Client: The target is a STAS/SEC14 domain-containing protein from Leptospira.

Target sequence: MSWFKIEGQKVFYANYRGLDGEQMIERLDEIIQIYRLEPEKFYSLIDFTNSFLSEEYISEMMNGEITALRKQKIIKTAVIGLNFAKVAILEVYKVLNGDEKFKLFDTKEEALEWLTSEIKKRTS

Starting nanobody: QVQLVESGGALVQPGGSLRLSCAASGFPSNSGIMSWYRQAPGKEREWVAMIMGRGDKTSYEDSVKGRFTISRDDARNTVYLQMNSLKPEDTAVYYCARITFVKRSNNIYWGQGTQVTVSS

Co-folded model of the target and the binder:
């Protein structure tokens, strides 16, 4: 997990690459602490490549503290590393939250292009 | 081999009710996320309702909330969608879907669909 910049704006890389169900929960707890401590709003890139979304992780993602923190802290989120099942899960999440600032992409390159475009719109 | 089979689709008048069934077979466990989707002519498939494999947590798309109820019967490996106060806008092929949590992978399985037509 790391911070990087696009056009001078902070972007948080939420890295779940290769994590199993228990590791996913541990990573989410770390991310929640980071979001609590960040004083300003920021952009995010979430990477689910080769990860396993357990039922517990999905329940926390949809109904846990992270949902409120995202509303408070996140300007836009791009998501990558998906298969059809993960897309289905995340599309339900989007409908339930009415969240047009949360978008799914096939590639990291497309996600970064979209984030760059969104950042330019907001800062220009 | 895994299979989801929907049944219960019919022609019904506006204001009527239907109950759809989705019988599951061949799955190694009954856990997972069970969902209903629908696809109207010329439109993309859209999510309608979901029930989590653990507990009784359910969720609904706004346009069906209060009219549709998803439920499950684990003994029969069957998921239901009770549809009340049906409107012409509910006309679609309804699909059952199941997301599994096995083999360090998230996989989705689809049924064949069942036609619901709401027309006077």
């Amino acid at each position: 997990m790391s911070w990087f910049k696009i056009e001078g704006q902070k972007v948080f890389y939420a890295n779940y690459r290769g994590l199993d169900g228990e590791q996913m929960i541990e990573r989410l707890d770390e991310i929640i602490q980071i979001y609590r401590l960040e004083p300003e709003k920021f952009y995010s890139l979430i990477d689910f490549t080769n990860s396993f979304l357990s039922e517990e992780y999905i329940s926390e993602m949809m109904n846990g503290e992270i949902t409120a923190l995202r509303k408070q802290k996140i300007i836009k989120t791009a998501v990558i590393g998906l298969n059809f099942a993960k897309v289905a899960i995340l599309e339900v999440y989007k409908v339930l939250n009415g969240d047009e600032k949360f978008k799914l992409f096939d590639t990291k390159e497309e996600a970064l292009e979209w984030l760059t475009s969104e950042i330019k719109k907001r800062t220009s | 081999q895994v299979q989801l089979v929907e049944s219960g689709g019919a022609l019904v008048q506006p204001g009527g009710s239907l109950r759809l069934s989705c019988a599951a077979s061949g799955f190694p466990s009954n856990s997972g996320i069970m969902s209903w989707y629908r696809q109207a002519p010329g439109k993309e498939r859209e999510w309608v309702a979901m029930i989590m494999g653990r507990g009784d947590k359910t969720s609904y798309e706004d346009s069906v909330k209060g009219r549709f109820t998803i439920s499950r019967d684990d003994a029969r490996n069957t998921v239901y969608l009770q549809m009340n106060s049906l409107k012409p806008e509910d006309t679609a092929v309804y699909y059952c879907a199941r997301i599994t949590f096995v083999k360090r992978s998230n996989n989705i399985y689809w049924g064949q669909g069942t036609q619901v037509t709401v027309s006077s």

Consultant: All structures and binding changes here come from a computational model that assesses predicted interfaces, and none is measured.

Client: Numbering sequentially along each chain, what does the binder swap Arg104Gly do?

Consultant: Arg104, in the CDR3 loop, only grazes the target's Asp20 and Phe52. The mutant ranks higher than the start and becomes the reference, the design that later swaps build on and are compared with. Gly104 still brushes Phe52, and binder Met52 gains packing against target Glu55. Shedding a long, little-used side chain may let the loop settle more comfortably.

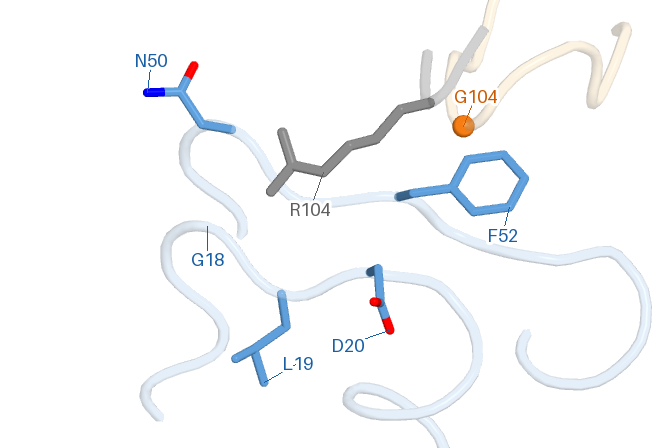
Arg104Gly near target Asp20 and Phe52, with the old side chain gray, the new one orange and target residues blue. In every panel, a dashed line is a polar contact in that particular model; a bond that most other predictions lack is treated as absent in the text.

Client: What about Gly104Phe at the same spot?

Consultant: The glycine has only a glancing contact with target Phe52. Phenylalanine is predicted to weaken binding greatly. No reliable pose emerges, so contacts cannot explain the loss, but the loop may need glycine's small size or backbone freedom.

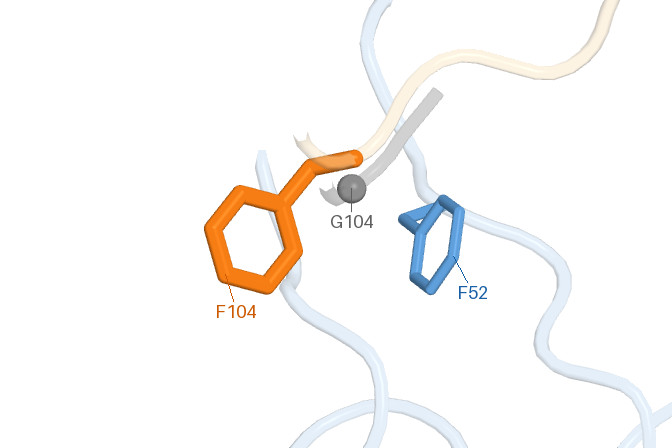
Gly104Phe beside target Phe52.

Client: How does Arg54Asp + Ser59Arg fare?

Consultant: In the binder, CDR2's Arg54 has no consistent contact, while framework Ser59 rests against target Leu96. This mutant ranks far lower, and its placement is uncertain. A long, charged arginine may fit badly beside leucine, though the two swaps' effects cannot be separated.

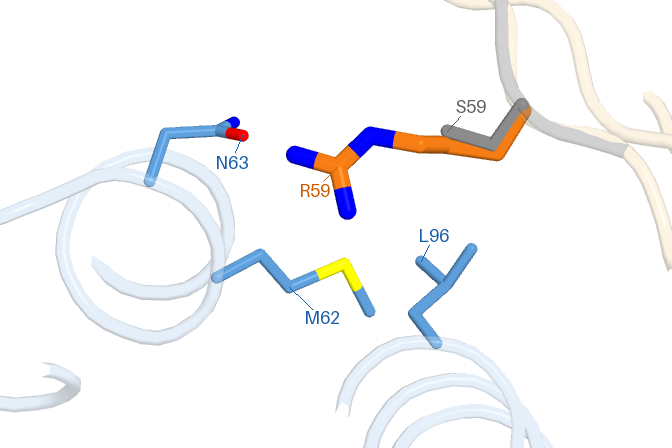
Ser59Arg, overlaid on the earlier pose, near target Met62, Asn63 and Leu96.

Client: And Met50Asn?

Consultant: Met50, in CDR2, lies against target Val92. The swap is predicted to diminish binding sharply. There is no dependable structure to inspect, but asparagine is shorter and polar, so it probably cannot cover that hydrophobic spot on the helix.

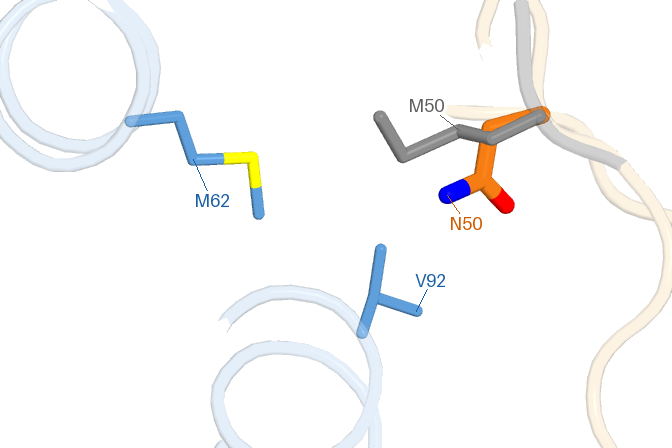
Met50Asn, overlaid on the earlier pose, with target Met62 and Val92.

Client: What happens with Asn106Ala?

Consultant: Asn106, in CDR3, nestles against the target's loop residues Phe52 and Leu53. It hydrogen-bonds to the Leu53 backbone, and its own backbone bonds to target Asn83. Alanine ranks far lower, with no trustworthy pose. Its methyl group cannot form a hydrogen bond, so the swap likely removes an anchor for CDR3.

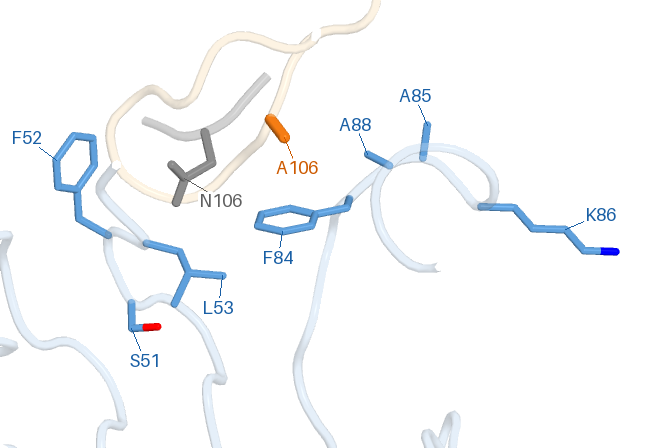
Asn106Ala among target Phe52, Leu53, Phe84 and Ala85.

Client: What does Ile33Glu do?

Consultant: Ile33, in CDR1, makes a hydrophobic contact with target Ile58. Glutamate is predicted to weaken binding severely, and the complex is left ill-defined. Burying a charge against isoleucine is probably costly, and the nearby target Glu55 may repel it.

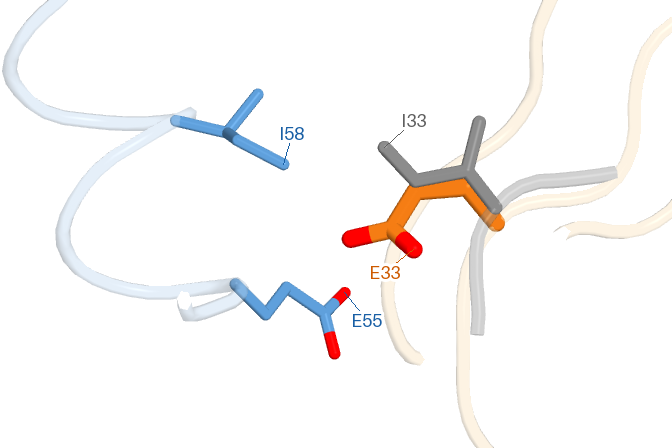
Ile33Glu, overlaid on the earlier pose, with target Glu55 and Ile58.

Client: How about Ser105Glu?

Consultant: Ser105, in CDR3, just skims target Phe52. This swap is predicted to boost binding, so Glu105 joins Gly104 in the reference. Glutamate touches Phe52 just as lightly, and the contacts do not explain the gain. A position so loosely engaged may at least let the charge stay in water.

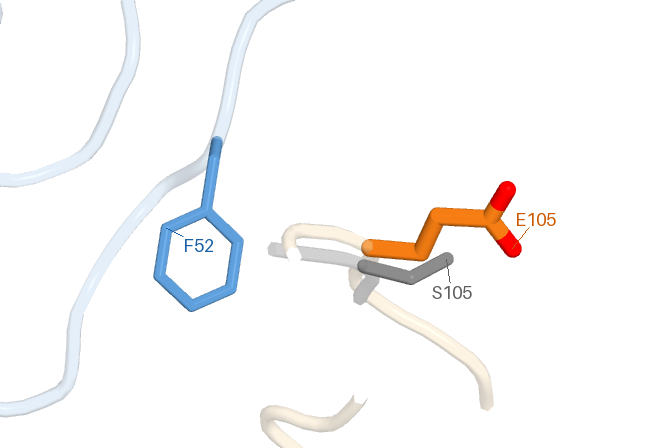
Ser105Glu beside target Phe52.

Client: Where does Met52Val land?

Consultant: Binder Met52, in CDR2, stretches across Glu55, Ile58 and Ser59 on a target helix. Valine ranks far lower than the reference and yields no credible pose. It is also hydrophobic, but it is shorter and branches next to the backbone, so it probably lacks methionine's reach and flexibility.

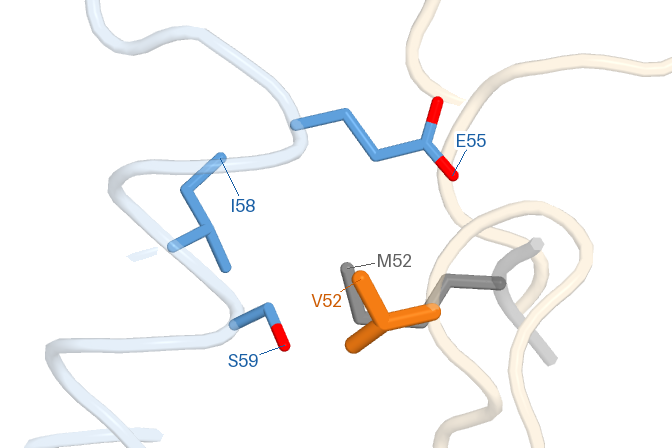
Met52Val facing target Glu55, Ile58 and Ser59.

Client: What about Ile33Ser + Met50Glu?

Consultant: Binder Ile33 and Met50 meet target Ile58 and Val92, respectively. Together the swaps are predicted to diminish binding greatly, with no clear arrangement of the complex. Neither can be blamed alone, but the result agrees with the single swaps at these positions: polar side chains seem poor substitutes for hydrophobic ones.

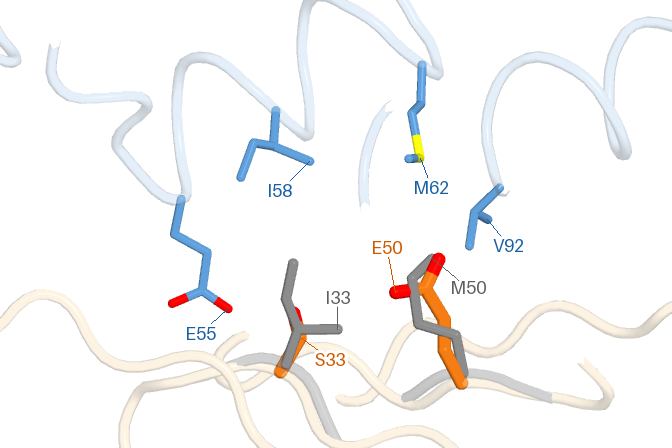
Ile33Ser + Met50Glu, overlaid on the earlier pose, near target Ile58, Met62 and Val92.

Client: And Asn106Phe?

Consultant: The asparagine combines packing against target Phe52 and Leu53 with hydrogen bonds to Leu53 and Asn83. With phenylalanine, the design ranks far lower and cannot be placed reliably. The ring offers no replacement for the amide's hydrogen bond and may crowd the site.

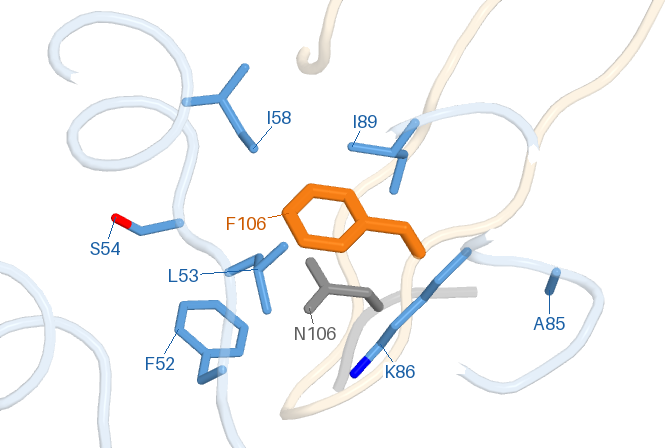
Asn106Phe among target Phe52, Leu53, Ala85 and Ile89.

Client: What comes of Met52Ile + Gly53Ser?

Consultant: Binder Met52 covers target Glu55, Ile58 and Ser59, while its neighbour Gly53 hydrogen-bonds through its backbone to Glu55. The pair is predicted to weaken binding drastically, and the pose is unresolved. Isoleucine branches early, as valine does, and serine could distort a turn that suits glycine. Either or both may be responsible.

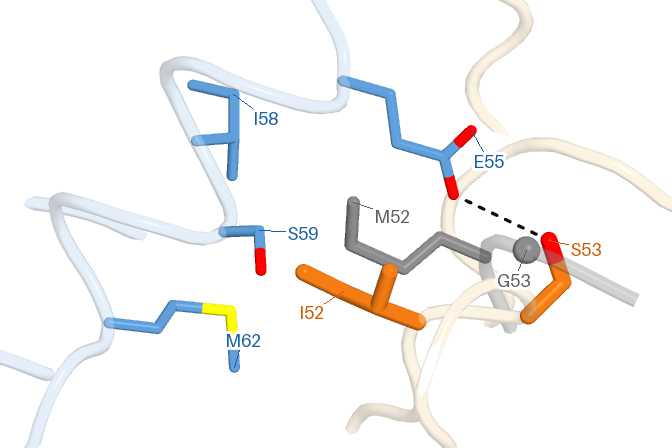
Met52Ile + Gly53Ser with target Glu55, Ile58, Ser59 and Met62.

Client: How does Asn106Ile compare?

Consultant: Asn106 sits against target Phe52 and Leu53, with its side chain bonded to the Leu53 backbone. Isoleucine ranks far lower, again without a convincing pose. It is fairly close to asparagine in size, which suggests that filling the space is not enough without the polar group.

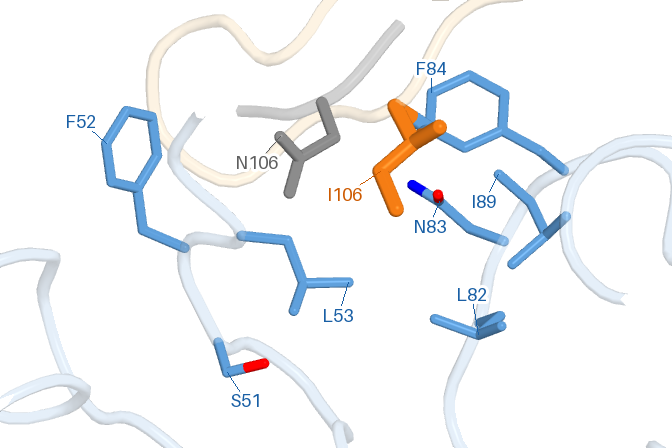
Asn106Ile near target Phe52, Leu53, Asn83 and Phe84.

Client: What about Gly32Ser + Arg54Leu?

Consultant: Gly32, in CDR1, lightly touches target Glu55, and Arg54, in CDR2, has no lasting partner. The combination is predicted to strengthen binding, and both swaps enter the reference. Ser32 still only brushes Glu55, but Leu54 leans against it and hydrogen-bonds to it through the binder's backbone. Binder Ser31 also gains a hydrogen bond to Glu55. The two loops seem to enclose this glutamate better, though neither swap can take sole credit.

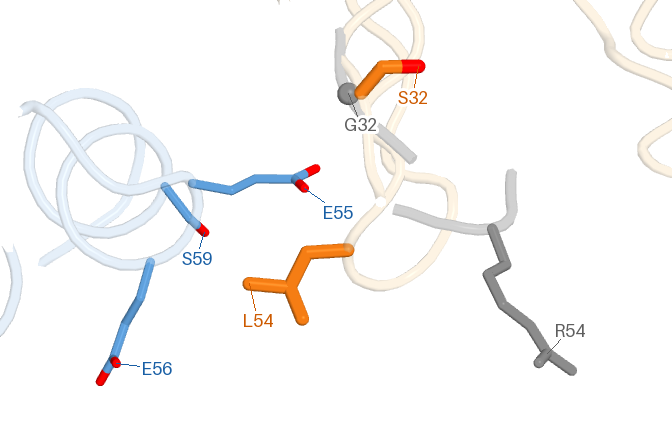
Gly32Ser + Arg54Leu, with the old binder overlaid on the new pose, near target Glu55, Glu56 and Ser59.

Client: How does Glu105Val + Asn106Tyr do?

Consultant: Binder Glu105 grazes target Phe52, while Asn106 engages target Phe52, Leu53 and Asn83. This mutant ranks far lower, and its new contacts are uncertain. Given the other swaps at 106, losing asparagine could be explanation enough, but valine's share is unknown.

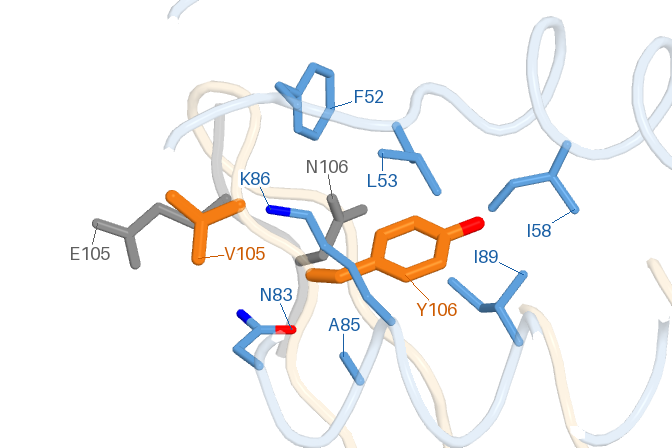
Glu105Val + Asn106Tyr, overlaid on the earlier pose, with target Phe52, Leu53 and Asn83.

Client: And Leu54Asn?

Consultant: Binder Leu54 gives target Glu55 both packing and a backbone hydrogen bond. Asparagine is predicted to diminish binding, though less steeply than the other losses so far. It keeps only a faint touch on Glu55, and binder Met50 loses its contact with target Met62. Leucine's nonpolar bulk may help seat CDR2 along the helix.

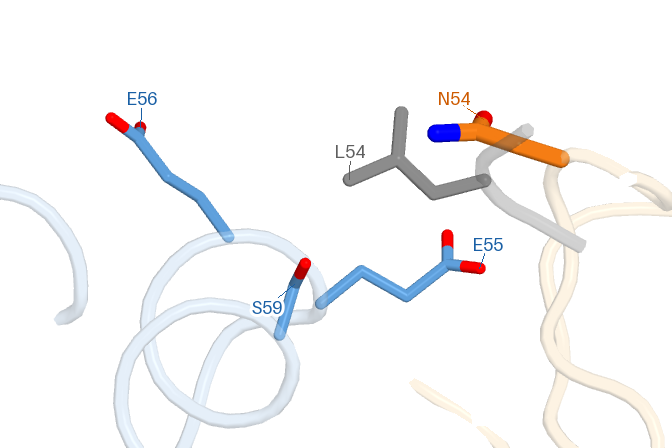
Leu54Asn beside target Glu55, Glu56 and Ser59.

Client: What does Asn106Gln do?

Consultant: Asn106 presses against target Phe52 and Leu53 and hydrogen-bonds to Leu53 and Asn83. Glutamine ranks far lower. It retains the packing and the bond to the Leu53 backbone, but the bond from the binder's backbone to Asn83 disappears. The extra methylene may push the loop out of position, suggesting that length matters as well as the amide.

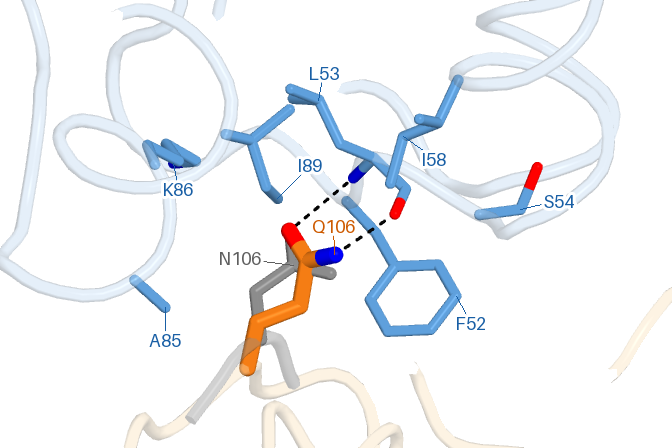
Asn106Gln among target Phe52, Leu53, Ala85 and Ile89.

Client: Which design ranks highest overall?

Consultant: The one carrying Gly32Ser + Arg54Leu + Arg104Gly + Ser105Glu. It ranks far higher than the start, and its interface is predicted with confidence.

Its sequence: QVQLVESGGALVQPGGSLRLSCAASGFPSNSSIMSWYRQAPGKEREWVAMIMGLGDKTSYEDSVKGRFTISRDDARNTVYLQMNSLKPEDTAVYYCARITFVKGENNIYWGQGTQVTVSS

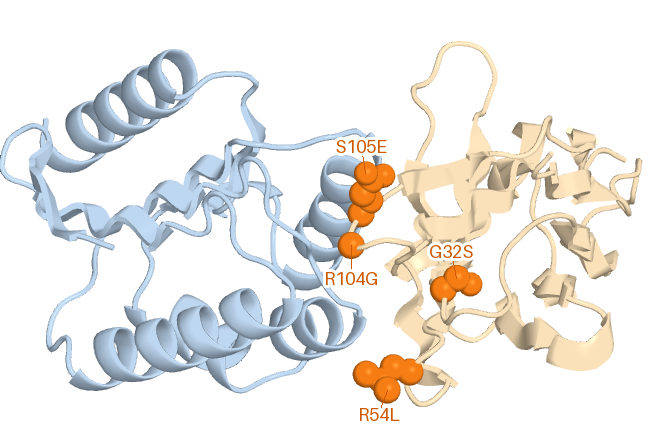
The whole final complex, with the target pale blue, the binder pale orange and side chains that differ from the start as orange spheres.

Client: What does this target want from a binder?

Consultant: The predictions favor hydrophobic cover for its helices: binder Ile33 on target Ile58, Met50 on target Met62 and Val92, and a long, flexible Met52 across target Glu55, Ile58 and Ser59. Binder Trp47, Ile99, Phe101 and Ile108 extend the packing, although no swap tests them.

They also favor precise hydrogen bonding. Asparagine at binder position 106 bridges target Leu53 and Asn83, while binder Ser31 and the backbones of Gly53 and Leu54 hold target Glu55. Leucine suits position 54 better than asparagine, with Ser32 present in both cases. At the edge of the interface, CDR3 does best with glycine at 104 and glutamate at 105.

The predictions argue against polar or charged residues at binder positions 33 and 50, early branching at 52, bulk at 104 and every replacement tried at 106, even glutamine. Gly53Ser, Arg54Asp, Ser59Arg and Glu105Val appear only in lower-ranking pairs, so they call for caution, but their individual effects are unknown.